The binder covers a patch of a phage tail protein from Gammaproteobacteria where a stretch rich in arginine lies beside a largely nonpolar turn between strands.

Target sequence: MAETLPDVPMDREPQITPQASVDTVKFGDGYEQRRPSGINHIKDQASVSWSRLRRHEFDSLFPFLKNRLGVTPFLWTPPGGSAPRKWVCETLSHAQANAVLWRVSATFREVVA

Starting binder, a helical design of 80 residues: SMRFYRRLLRIRRELRELLREVRAPEAAELTRFMLGFTEQNIRGLENGDPSVDEGAFDEAYRDFIELFADAMEEDRRRRQ

The binder's second and third helices meet target Arg52, Arg54, Arg55 and His56, along with target Asn98, Ala99, Val100, Leu101 and Trp102. All structures and binding changes here come from computer predictions, with nothing measured. Each mutant carries replacements made in the best binder so far, called the incumbent.

Q: Binder Ala60, in the third helix, rests against target Asn98. True or false: p.Ala60Val changes predicted binding very little from the starting design.

A: False; predicted binding deteriorates sharply, and no reliable complex emerges. Valine's branched side chain may be too bulky for this spot, and it also suits a helix less well than alanine.

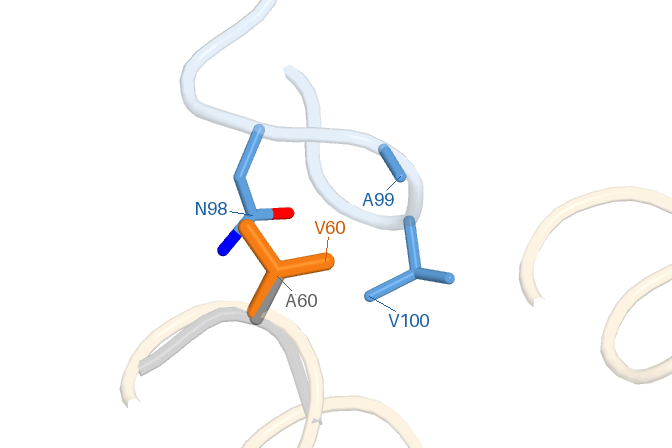
The p.Ala60Val mutant overlaid on the earlier pose, with the old side chain in gray, the new in orange, and target Asn98, Ala99 and Val100 in blue. Dashes in these pictures mark polar contacts in a single prediction; the discussion ignores those that don't recur across predictions.

Q: Binder Leu30, in the second helix, lies against target Val100, while binder Glu59, in the third, grazes target Asn98. What's the binding verdict on p.Leu30Lys/p.Glu59Thr?

A: Unfavorable: much weaker predicted binding, with no dependable placement of the binder. Burying lysine's charge against a valine is probably costly, although the threonine may contribute too.

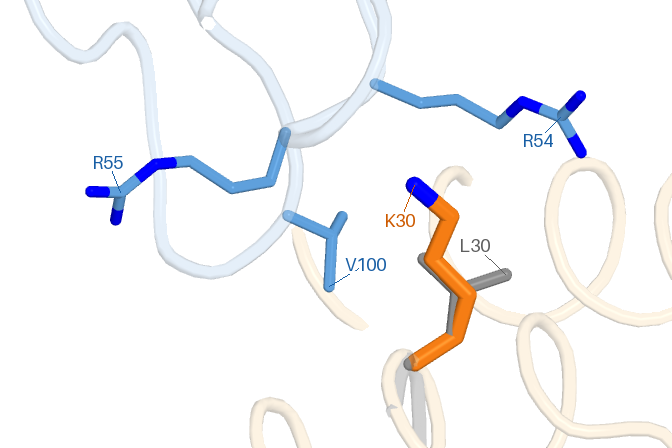
The p.Leu30Lys replacement overlaid on the earlier pose, near target Arg54, Arg55 and Val100.

Q: In the binder's third helix, Leu67 nestles among target Arg54, Val100 and Leu101, and Ala71 just reaches that arginine. Does p.Leu67Phe/p.Ala71Trp favor or disfavor binding?

A: It strongly disfavors modelled binding and leaves the pose uncertain. Two larger, rigid aromatic side chains may hold the helix off the target, but their effects cannot be separated.

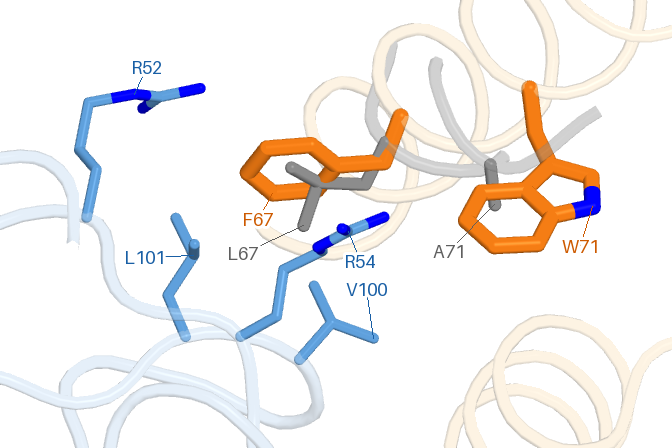
The p.Leu67Phe/p.Ala71Trp mutant overlaid on the earlier pose, with target Arg52, Arg54, Val100 and Leu101.

Q: Binder Asp63, in the third helix, forms a salt bridge with target Arg52, hydrogen-bonds to target Asn98 and touches target Leu101. True or false: p.Asp63Thr makes little difference.

A: False; computed binding falls steeply, and the new contacts cannot be trusted. Threonine lacks the carboxylate that probably lets aspartate serve both polar partners.

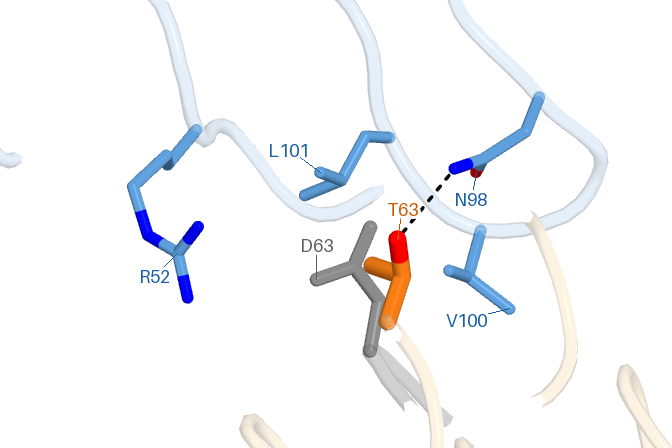
The p.Asp63Thr replacement beside target Arg52, Asn98 and Leu101.

Q: Binder Phe33, in the second helix, leans on target Arg55 and Trp102, and binder Glu74, in the third, pairs with target Arg54. What's the verdict on p.Phe33Thr/p.Glu74Thr?

A: Unfavorable: binding is expected to be far weaker, and no convincing pose appears. Threonine is plausibly too small to replace the ring's nonpolar contact and cannot replace the acid's charge. Either loss could be responsible.

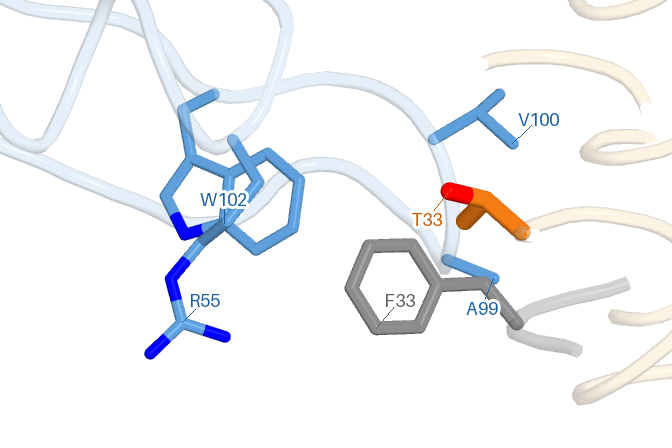
The p.Phe33Thr replacement near target Arg55, Val100 and Trp102.

Q: Binder Glu26, in the second helix, bridges to target Arg54 and both touches and hydrogen-bonds to target His56. Binder Phe64, in the third, brushes target Val100. Does p.Glu26Arg/p.Phe64Asn favor or disfavor binding?

A: It heavily disfavors predicted binding, so the starting design remains the incumbent. The complex is unresolved, but arginine may repel target Arg54, and losing phenylalanine may loosen the binder's own packing.

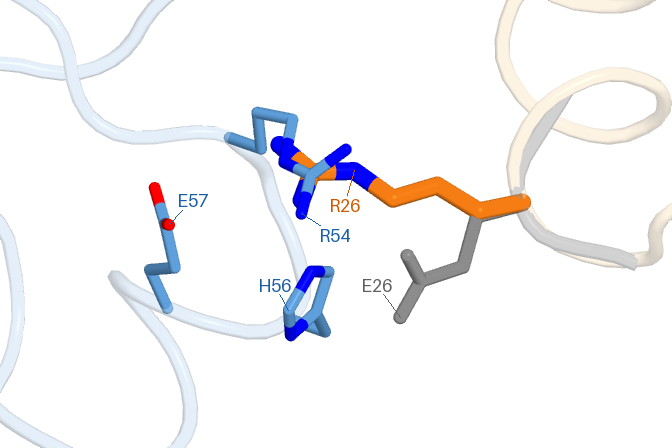
The p.Glu26Arg replacement overlaid on the earlier pose, near target Arg54, His56 and Glu57.

Q: Binder Phe33 contacts target Arg55 and Trp102, whereas binder Asp70, in the third helix, has no lasting partner on the target. True or false: p.Phe33Leu/p.Asp70Glu changes binding very little.

A: False; predicted binding improves, and both replacements enter the incumbent. Leu33 keeps the contact with target Trp102, and Glu70 forms a salt bridge with target Arg52. Meanwhile binder Asp63 loses its bridge to that arginine, and binder Leu67 leaves target Arg54. Leucine may fit more easily and glutamate reaches farther, but neither can take the credit alone.

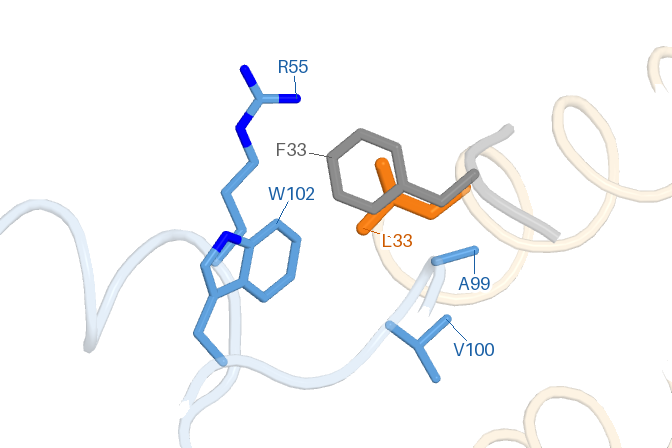
The p.Phe33Leu replacement near target Arg55, Val100 and Trp102.

Q: Binder Glu59 skims target Asn98, while binder Asp63 still hydrogen-bonds to it and touches target Leu101. What's the binding verdict on p.Glu59Tyr/p.Asp63Lys?

A: Unfavorable: far weaker computed binding, without a credible pose. Lysine cannot accept a hydrogen bond as aspartate does, and it would bring positive charge near target Arg52. Tyrosine's bulk could also interfere.

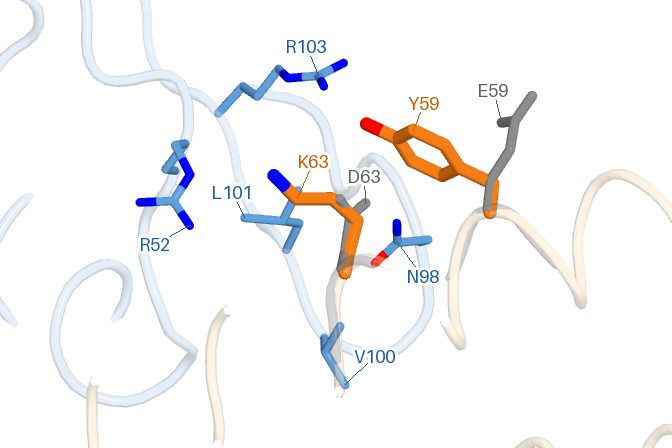
The p.Glu59Tyr/p.Asp63Lys mutant overlaid on the earlier pose, with target Arg52, Asn98, Leu101 and Arg103.

Q: Binder Glu74 makes a salt bridge with target Arg54. Does p.Glu74Trp favor or disfavor binding?

A: It disfavors predicted binding. Tryptophan finds no stable contact, binder Glu70 switches from target Arg52 to Arg54, and binder Phe64 loses its packing against target Val100. Binder Asp63 and Leu67 regain target Arg52 and Arg54, respectively, but this reshuffling apparently cannot make up for the missing acid.

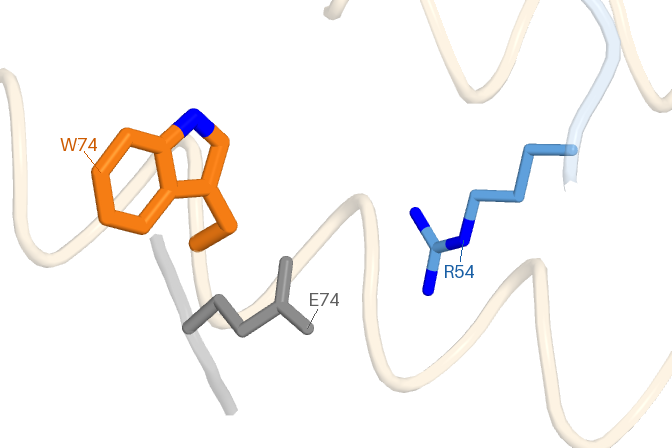
The p.Glu74Trp replacement beside target Arg54.

Q: Binder Leu30 and Leu33 sit against target Val100 and Trp102, respectively. True or false: p.Leu30His/p.Leu33Val leaves binding much as it is.

A: False; modelled binding deteriorates greatly, and the binder's position becomes uncertain. Histidine is more polar than leucine and valine is shorter, so either may spoil the second helix's nonpolar face.

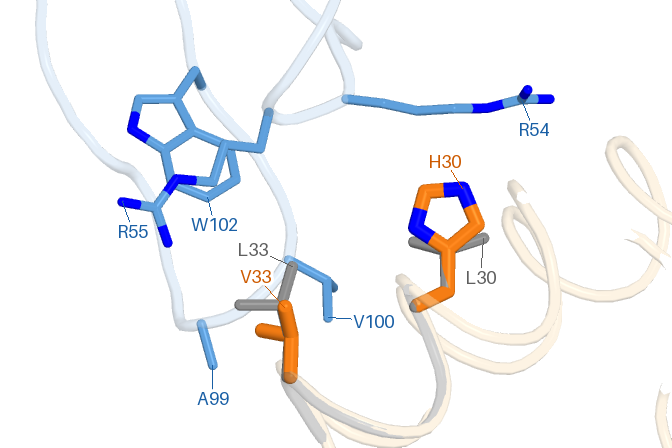
The p.Leu30His/p.Leu33Val mutant overlaid on the earlier pose, with target Arg54, Val100 and Trp102.

Q: Binder Leu30 touches target Val100, and binder Glu74 pairs with target Arg54. What's the verdict on p.Leu30Phe/p.Glu74Tyr?

A: Unfavorable: much weaker predicted binding, with no trustworthy complex. Tyrosine removes the charge needed for the salt bridge. The drop exceeds that for p.Glu74Trp alone, hinting that phenylalanine also fits poorly despite being nonpolar.

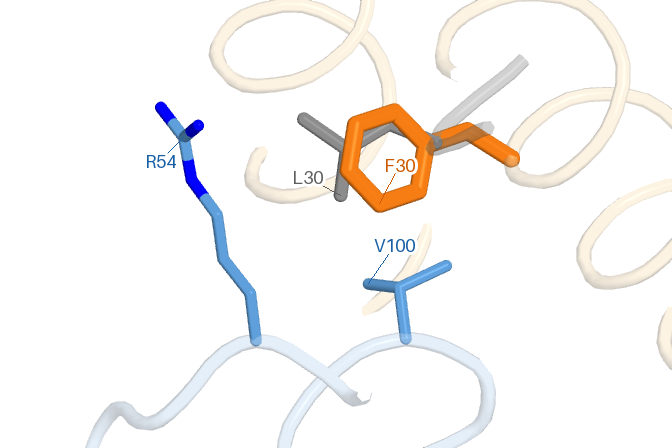
The p.Leu30Phe replacement near target Arg54 and Val100.

Q: Binder Glu70 holds a salt bridge with target Arg52. Does p.Glu70Arg favor or disfavor binding?

A: It disfavors computed binding. The new arginine sits close to target Arg52, and repulsion between them probably outweighs the restored contacts of binder Asp63 with target Arg52 and binder Leu67 with target Arg54.

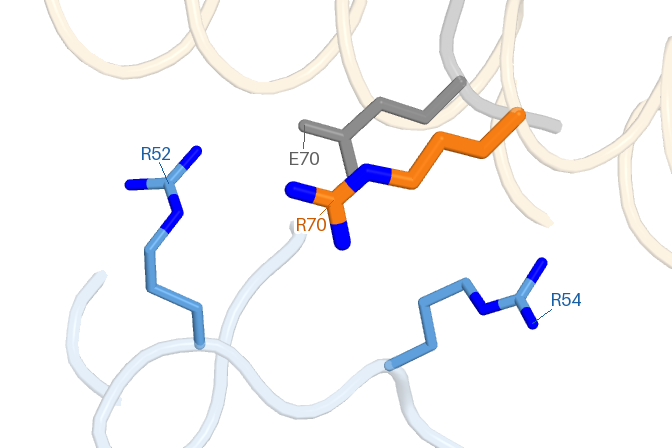
The p.Glu70Arg replacement beside target Arg52 and Arg54.

Q: Binder Leu67 presses against target Val100 and Leu101. True or false: p.Leu67Arg has little effect on binding.

A: False; predicted binding worsens severely, and no pose is well supported. Arginine likely puts a charge where nonpolar packing is needed, on a surface already bordered by positive side chains.

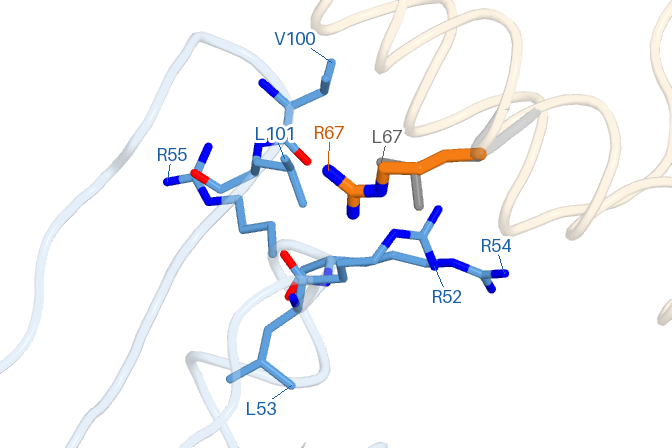
The p.Leu67Arg mutant overlaid on the earlier pose, with target Arg52, Arg54, Val100 and Leu101.

Q: Binder Asp63 hydrogen-bonds to target Asn98 and rests on target Leu101. What's the binding verdict on p.Asp63Glu?

A: Unfavorable: far weaker modelled binding. Glutamate still touches target Leu101 but loses the hydrogen bond, and binder Phe64 comes away from target Val100. Since the charge is unchanged, this position seems to need a carboxylate at aspartate's shorter reach, which neither threonine nor lysine offers.

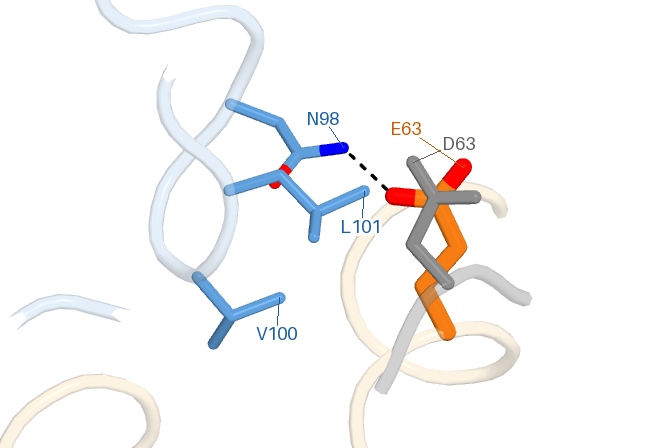
The p.Asp63Glu replacement near target Asn98, Val100 and Leu101.

Q: Binder Glu70 pairs its charge with target Arg52. Does p.Glu70Gln favor or disfavor binding?

A: It does neither; predicted binding is about the same, and the incumbent keeps Glu70. Glutamine makes no persistent contact and binder Phe64 slips off target Val100, but binder Asp63 resumes its bridge to target Arg52. That backup may explain why a neutral residue is tolerated here, whereas a positive one adds repulsion.

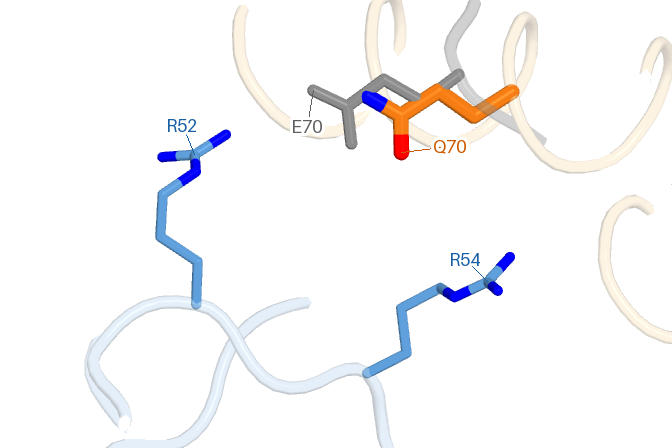
The p.Glu70Gln replacement beside target Arg52 and Arg54.

Q: Binder Ala60 lies against target Asn98. True or false: compared with the incumbent, p.Ala60Glu changes binding very little.

A: False; expected binding drops a long way, and the complex cannot be modelled reliably. Valine and glutamate differ in chemistry but are both larger than alanine, which suggests limited room.

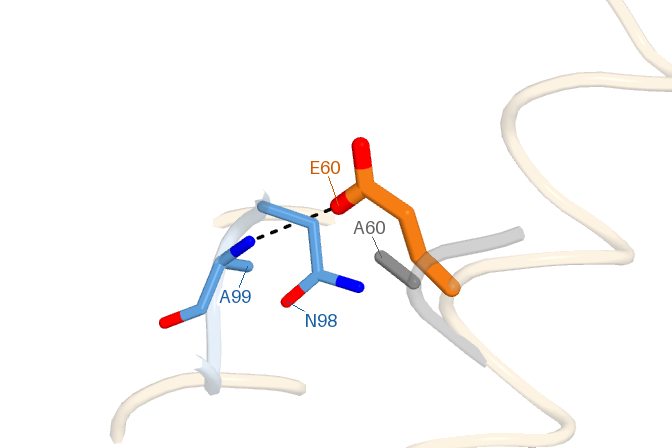
The p.Ala60Glu mutant overlaid on the earlier pose, with target Asn98 and Ala99.

Q: In the incumbent, binder Glu26 retains only its packing against target His56. What's the binding verdict on p.Glu26Asp?

A: Favorable: stronger predicted binding, making this mutant the incumbent. Aspartate keeps that packing and adds a hydrogen bond to target His56 and a salt bridge with target Arg54. Binder Glu29, Leu30 and Met34 also gain contacts with target His56, Arg54 and Val100, respectively. The shorter acid may let the second helix settle closer.

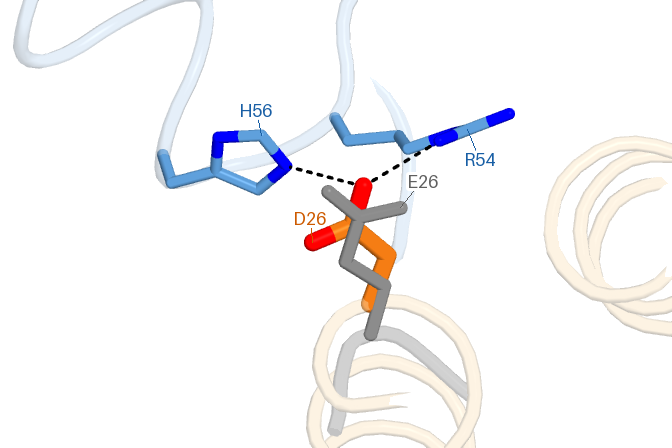
The p.Glu26Asp replacement beside target Arg54 and His56.

The best design overall carries p.Glu26Asp/p.Phe33Leu/p.Asp70Glu. Its interface is modelled with confidence, and its predicted binding is far better than the starting design's.

Final sequence: SMRFYRRLLRIRRELRELLREVRAPDAAELTRLMLGFTEQNIRGLENGDPSVDEGAFDEAYRDFIELFAEAMEEDRRRRQ

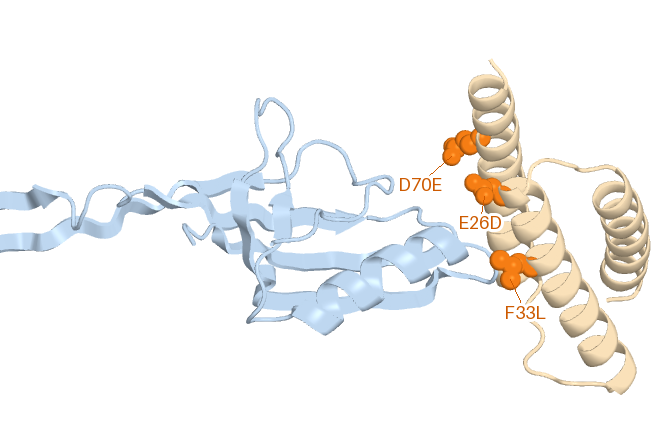
The final complex, with the target in pale blue, the binder in pale orange and the side chains from p.Glu26Asp/p.Phe33Leu/p.Asp70Glu as orange spheres.

Against this target, the predictions favor a nonpolar face flanked by acids. Leucines at binder positions 30, 33 and 67 lie against target Arg54, Arg55, Val100 and Trp102. Binder Met34 and Phe64 also cover target Val100, and binder Phe37 covers target Ala99, though none of these three is tested alone. Binder position 60 does best as a small alanine against target Asn98.

Among the acids, the predictions prefer aspartate to glutamate at binder position 26, facing target Arg54 and His56, and at 63, facing target Asn98. They also favor keeping binder Glu74 opposite target Arg54. Binder Glu66 and Glu70 pair with target Arg52, although glutamine serves about as well at 70. The changes to avoid are positive charge near the target's arginines, added bulk at 60, replacement of Asp63 and, judging mostly from paired replacements, polar or aromatic side chains at 30 and 67.